Q: The target is a heavy metal-binding protein from Gemmatimonadota, or one domain of it: MPRQRIHVQLDGLVAVHAVRAVWTALGAVPGVLSAEVTMQGAVLEVEGDLDRPALDAALDAAGVSVRSIRVEARVLPIL

The starting binder is a nanobody: QVQLVESGGGLVQPGGSLRLSCAASGFTFSDAKMNWYRQVPGQGLEWVTSINTYGTPTYADSVKGRFTVSRDNPKSTVSLQMNSLKPEDTGVYYCMARGDGPIYSFHWGQGTQVTVSS

The predicted pose of the binder on its target:
């Protein structure tokens, strides 16, 4: 499956320990190959389809929730 | 973009040795704790070893005394020397980088196959 780069805006990111909690929780979400978490939210690389229920459950356990998700557009060749 | 590329896997007889390498790019390697995990057939993902930013290694009990992890920060590589290999060591070995801020991050490699068999 190709990798998808996903930008996640989060509600509840109010301190560094919340950022660390999100970071730890994302490590348990199936298919997330990479994550970078800051006070601005998270950028993920996912193999295949995002398991959205698993993501939501992990983030809820970390005390945050998804505000929005954007899948990064892939530039296709013009034929 | 962050890349971790494992290499050095292969087929080896029991008692043999292999040296795995993980080449990293796209992040500040010296700031990352580097880790090796393996996926053993029929089992989940198993932590094997870690090496912190100061070069201090830790090992799973199942590999202590047989495996040695090292890092070369100027070359942005982490290596795993595996000696006295057993059939139980068969699996896909993954390199993983973990950053503890100010950007909290993890990045997984694609893996390299190690097969220990007669």
């Amino acid at each position: 499956m190709p990798r998808q780069r996903i930008h996640v805006q989060l509600d509840g990111l109010v301190a560094v320990h919340a950022v660390r909690a999100v970071w730890t929780a994302l490590g348990a979400v199936p298919g997330v190959l990479s994550a970078e978490v800051t006070m601005q939210g998270a950028v993920l690389e996912v193999e295949g389809d995002l398991d959205r229920p698993a993501l939501d459950a992990a983030l809820d356990a970390a005390g945050v929730s998804v505000r929005s998700i954007r899948v990064e557009a892939r530039v296709l060749p013009i034929l | 973009q962050v890349q971790l590329v494992e290499s050095g896997g292969g087929l080896v007889q029991p008692g043999g040795s292999l040296r795995l390498s993980c080449a990293a790019s796209g992040f500040t390697f010296s700031d990352a704790k580097m880790n090796w995990y393996r996926q053993v057939p029929g089992q989940g993902l198993e932590w094997v070893t870690s090496i912190n930013t100061y070069g201090t290694p830790t090992y799973a009990d199942s590999v202590k005394g047989r495996f040695t992890v090292s890092r070369d920060n100027p070359k942005s590589t982490v290596s795993l020397q595996m000696n006295s290999l057993k059939p139980e060591d068969t699996g896909v070995y993954y390199c993983m980088a973990r950053g503890d801020g100010p950007i909290y991050s993890f990045h997984w490699g694609q893996g390299t196959q190690v097969t220990v068999s007669s």

How does it sit?

A: Its CDR3 loop makes most of the interface. Numbered sequentially, without an antibody scheme, binder Y104, F106 and framework W108 form backbone hydrogen bonds along a target strand, to V37, A35 and L33 respectively. Binder R98, D100 and Y104 gather around W23 on a target helix. Every structure and effect here is predicted; none is measured.

Q: The first step makes the binder edits D100→S and I103→L. The aspartate rests on target W23, the isoleucine on target E36 and T38. True or false: affinity rises?

A: False; predicted affinity falls sharply. No reliable placement emerges, so neither edit can be blamed individually.

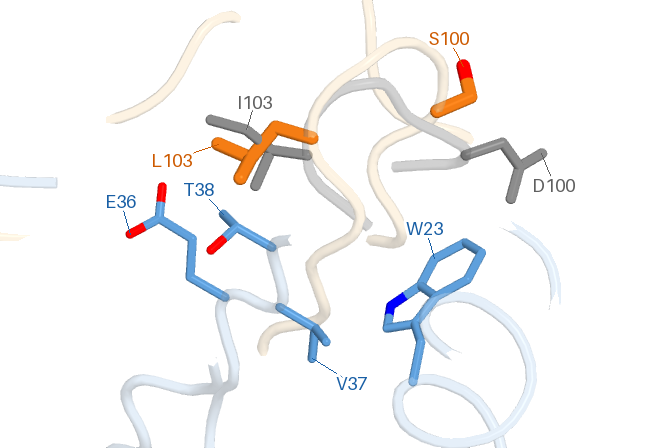
D100→S and I103→L near target W23, E36 and T38, with old side chains gray, new ones orange and target residues blue. Each close-up shows one of several predicted models, with close polar atoms joined by dashes; the text goes by what most predictions agree on, which may be fewer bonds.

Q: Binder R98 lies against target W23. How does R98→T affect the bound state?

A: It is predicted to be destabilised, so arginine stays. Threonine only grazes the tryptophan, probably being too short to cover its ring.

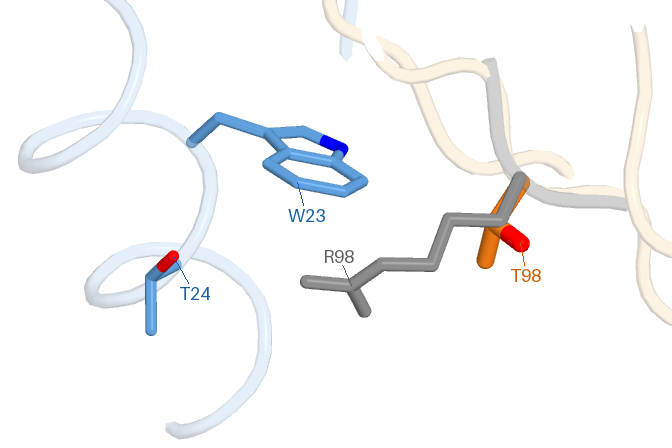
R98→T beside target W23 and T24.

Q: What does D100→E, at that contact with target W23, mean for engagement?

A: Predicted engagement is stronger, making this the best design so far. Glutamate still leans on the tryptophan; its extra methylene may let the same charge sit more comfortably.

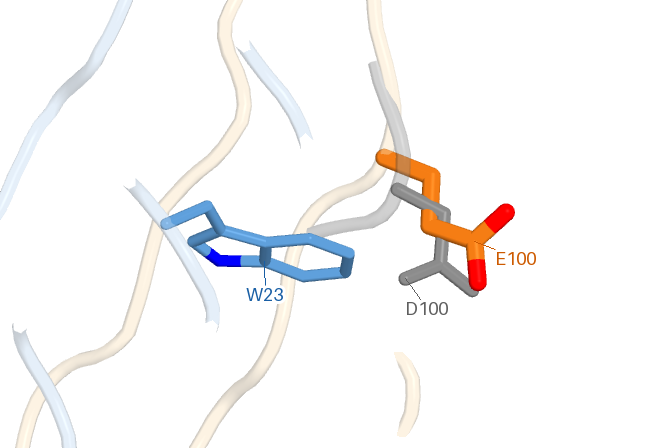
D100→E beside target W23.

Q: Binder N52, in CDR2, has no lasting target contact. Does N52→S alter how favourable binding is?

A: The prediction is about the same, and the edit is not kept. Serine makes no steady contact either, which probably explains the indifference.

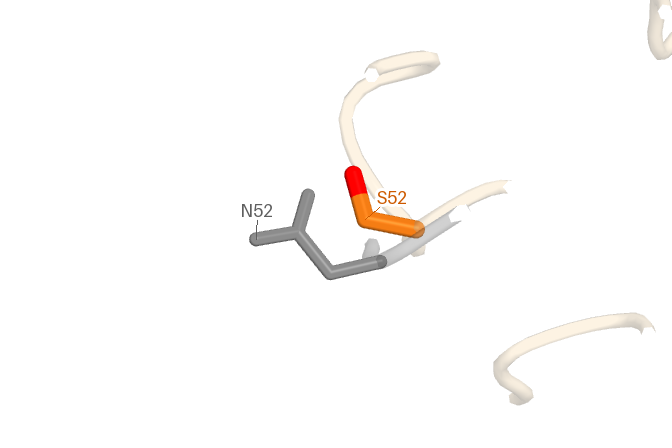
N52→S, with no target residue close enough to draw.

Q: Explain what E100→D with I103→L does, where the glutamate touches target W23 and the isoleucine target E36 and T38.

A: It greatly impairs predicted binding, leaving no dependable pose. This is simply the starting design plus leucine, so beyond undoing the glutamate's gain, moving the side chain's branch point may spoil the fit against the strand.

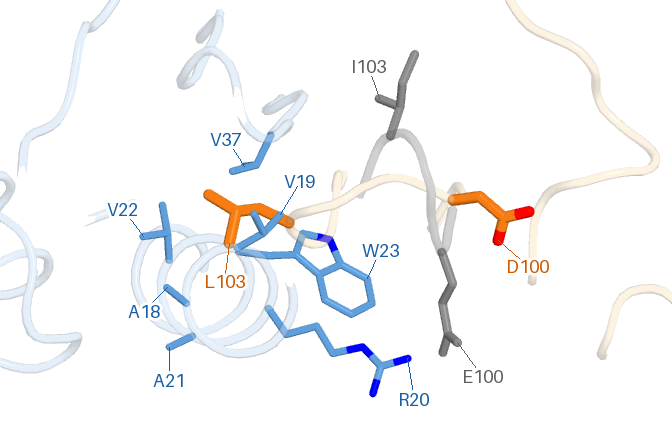
E100→D and I103→L overlaid on the earlier pose, near target R20, W23 and V37.

Q: Next come K33→S, in the binder's CDR1, and P102→E. The lysine has no steady contact, and the proline brushes target V37 and T38. Would it be true to expect higher affinity?

A: Yes, predicted affinity rises, and both edits join the best design so far. Serine remains unengaged, glutamate just brushes target T38, and binder H107 loses its contact with target E36. These contacts don't explain the gain or show which edit supplies it.

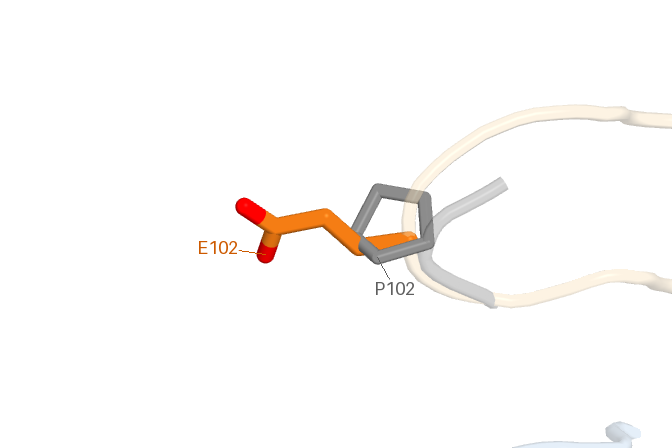
P102→E, with no target residue close enough to draw.

Q: Binder G99 skims target W23. How would you characterise the bound state after G99→I?

A: It is modelled as more stable, and the edit is carried forward. Isoleucine also only skims the tryptophan, but binder R98 gains a hydrogen bond to that residue's backbone. Replacing flexible glycine with a branched residue may steady the loop and position the arginine.

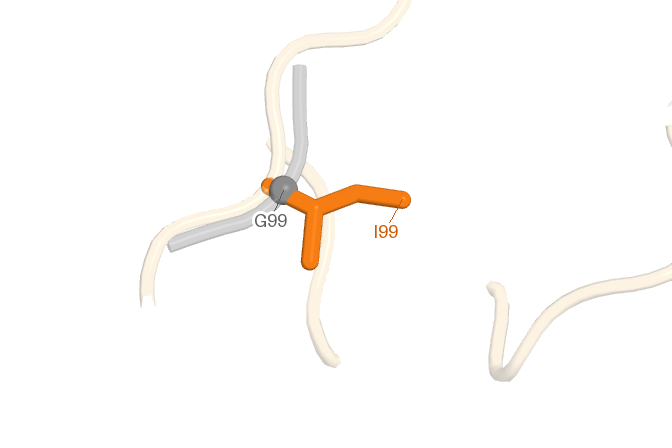
G99→I, shown without target residues.

Q: Binder Y104 nestles against target V16, V19, R20 and W23, and pairs its backbone with target V37. What do you predict for engagement with Y104→K?

A: Much weaker predicted engagement, with no convincing pose. A slender, charged lysine probably cannot replace a broad ring on this largely nonpolar helix face.

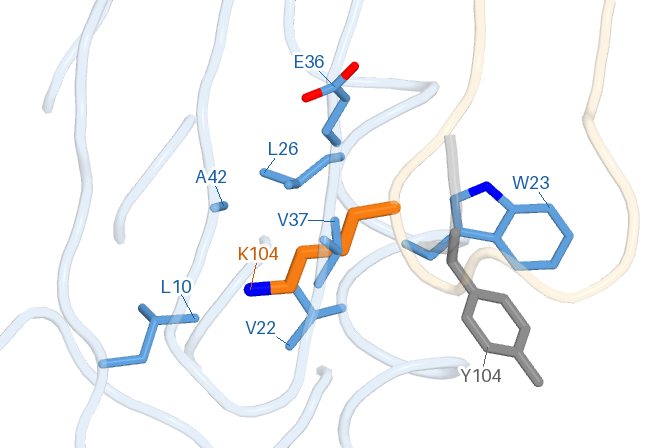
Y104→K overlaid on the earlier pose, near target V22, W23 and V37.

Q: This step pairs Y104→K, on that helix face, with F106→I. The phenylalanine contacts target L26, G27, V32, S34 and A35. How is the favourability of binding affected?

A: It is computed to drop steeply, and placement is uncertain. Lysine alone already does that, so isoleucine's part is unknown.

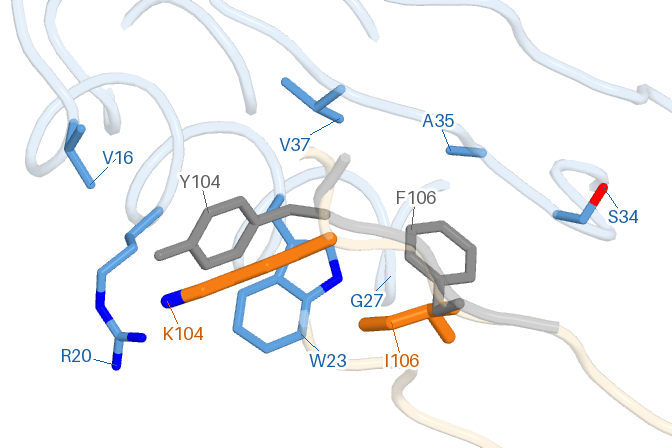
Y104→K and F106→I overlaid on the earlier pose, near target R20, W23 and A35.

Q: What do I103→M and Y104→N do to binding? The isoleucine lies on target E36 and T38, the tyrosine on the helix.

A: They are predicted to impair it severely, and no trustworthy pose remains. Small, polar asparagine probably leaves the helix uncovered, though flexible methionine may contribute.

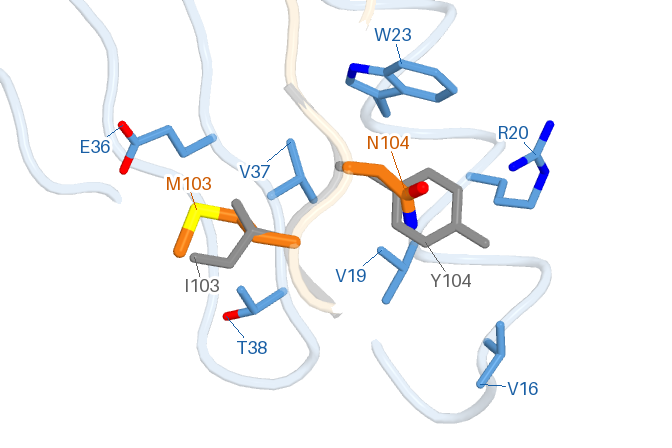
I103→M and Y104→N near target V19, W23, E36 and T38.

Q: Binder R98 now both rests on target W23 and hydrogen-bonds to its backbone. True or false: R98→L boosts affinity?

A: False; expected affinity plunges, and the binder cannot be placed reliably. Leucine is shorter and its side chain cannot donate that hydrogen bond, either of which may matter.

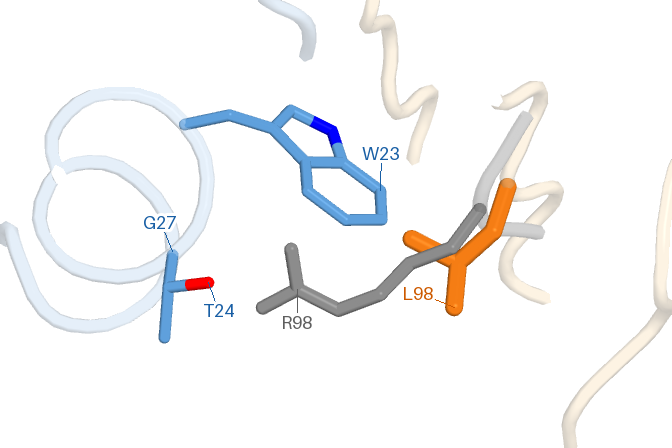
R98→L near target W23, T24 and G27.

Q: Binder E102 grazes target V37 and T38, while binder I103 sits on target E36 and T38. What becomes of the bound state with E102→H and I103→L?

A: It is strongly destabilised in the prediction, with no clear pose. Every variant carrying this leucine has fared badly, which casts suspicion on it, although histidine also removes a negative charge.

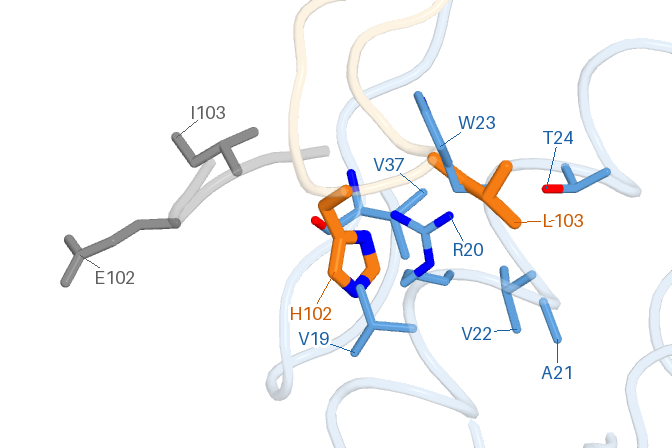
E102→H and I103→L overlaid on the earlier pose, near target R20, W23 and V37.

Q: Binder S105 touches target E36, and its backbone hydrogen-bonds to target W23. Predict engagement after S105→E.

A: It is expected to be far weaker. The binder shifts, and the new glutamate has no lasting contact. Crowding, or repulsion from target E36, could be responsible.

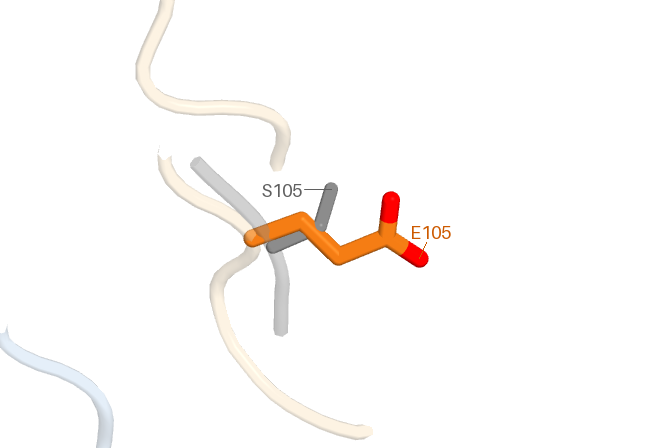
S105→E, with the old binder overlaid on the new pose and no target residue drawn.

Q: Y104→M and F106→V replace the rings lying against target W23 and L26, respectively. Does binding become more or less favourable?

A: Far less, by the prediction, and no pose is credible. Both replacements are hydrophobic, suggesting that greasiness without aromatic size and shape is insufficient at one or both sites.

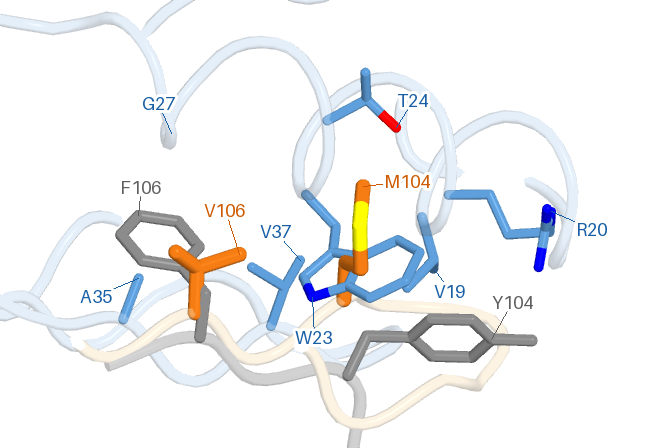
Y104→M and F106→V overlaid on the earlier pose, near target W23, G27 and A35.

Q: Explain the effect of S105→N, at the serine adjoining target E36 and W23.

A: Modelled binding is badly impaired, with no settled pose. Asparagine is neutral, so charge cannot explain both losses here; limited room is a likelier common cause.

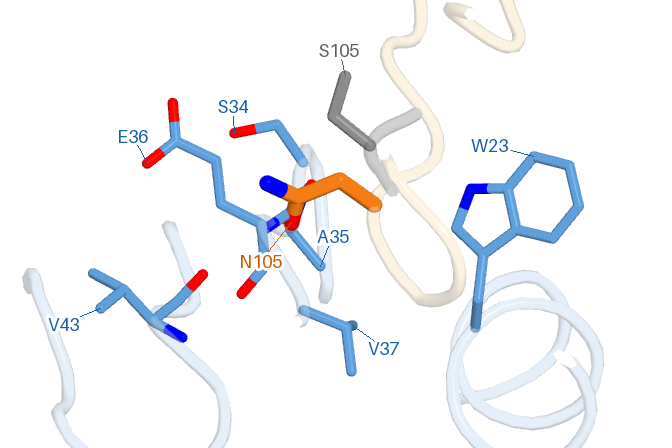
S105→N overlaid on the earlier pose, near target W23, A35 and E36.

Q: Take I103→M, at the contact with target E36 and T38, plus F106→H, where the ring lies between target helix and strand. True or false: affinity improves?

A: False; computed affinity is much lower and the pose unresolved. Histidine's smaller, more polar ring may suit that nonpolar patch poorly, but methionine's effect cannot be separated out.

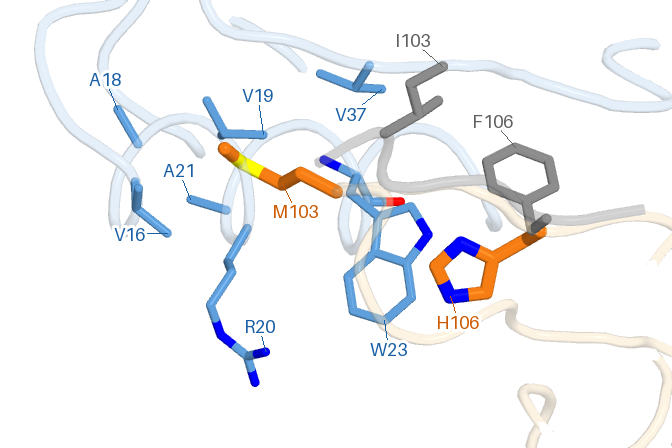
I103→M and F106→H overlaid on the earlier pose, near target V19, W23 and V37.

Q: How does the bound state respond to Y104→W and F106→L, at the rings touching target V19 and V32, respectively?

A: It is predicted to be greatly destabilised, without a reliable arrangement. Tryptophan may be too bulky, leucine may fill too little space, or both.

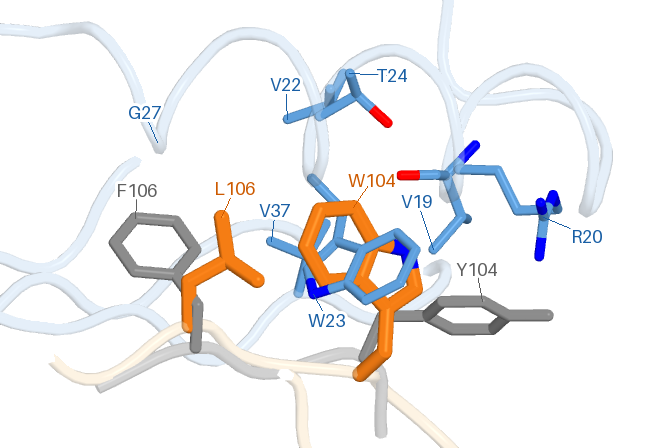
Y104→W and F106→L overlaid on the earlier pose, near target V19, W23 and G27.

Q: What is the consequence for engagement of R98→M, replacing the arginine that lies on and hydrogen-bonds to target W23?

A: Predicted engagement is much weaker. Methionine still lies against the tryptophan but lacks the hydrogen bond. Taken with threonine and leucine, this suggests that the site needs arginine's charged tip as well as its reach.

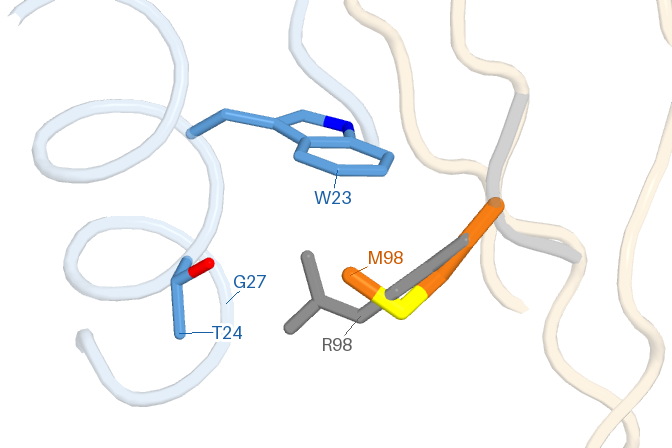
R98→M near target W23, T24 and G27.

Q: Which design comes out best overall?

A: The one carrying K33→S, G99→I, D100→E and P102→E, predicted to bind far better than the start: QVQLVESGGGLVQPGGSLRLSCAASGFTFSDASMNWYRQVPGQGLEWVTSINTYGTPTYADSVKGRFTVSRDNPKSTVSLQMNSLKPEDTGVYYCMARIEGEIYSFHWGQGTQVTVSS

Its interface is confidently modelled and includes a salt bridge between binder E100 and target R20, which is not seen when that glutamate first enters.

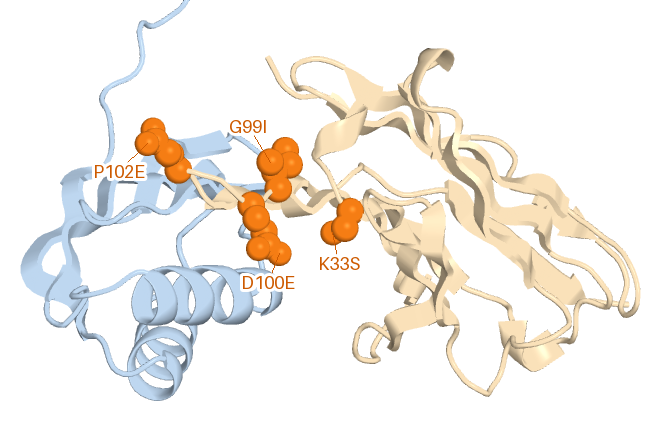
The final complex, with the target pale blue, the binder pale orange and side chains differing from the start as orange spheres.

Q: What does this target want from a binder?

A: The predictions favour a binder whose backbone pairs with target L33, A35 and V37 while its side chains cover the neighbouring helix. On the binder, that means tyrosine at 104 against the helix, a small serine at 105 and a long, hydrogen-bonding arginine at 98. Isoleucine at 103 and phenylalanine at 106 also look worth keeping, though they change only in paired edits.

The predicted gains come from around this core: isoleucine for glycine at 99, glutamate at 100 within reach of target R20, and the K33→S and P102→E pair. The predictions argue against trading away the aromatic rings, enlarging binder S105 or putting a shorter, neutral side chain in place of binder R98.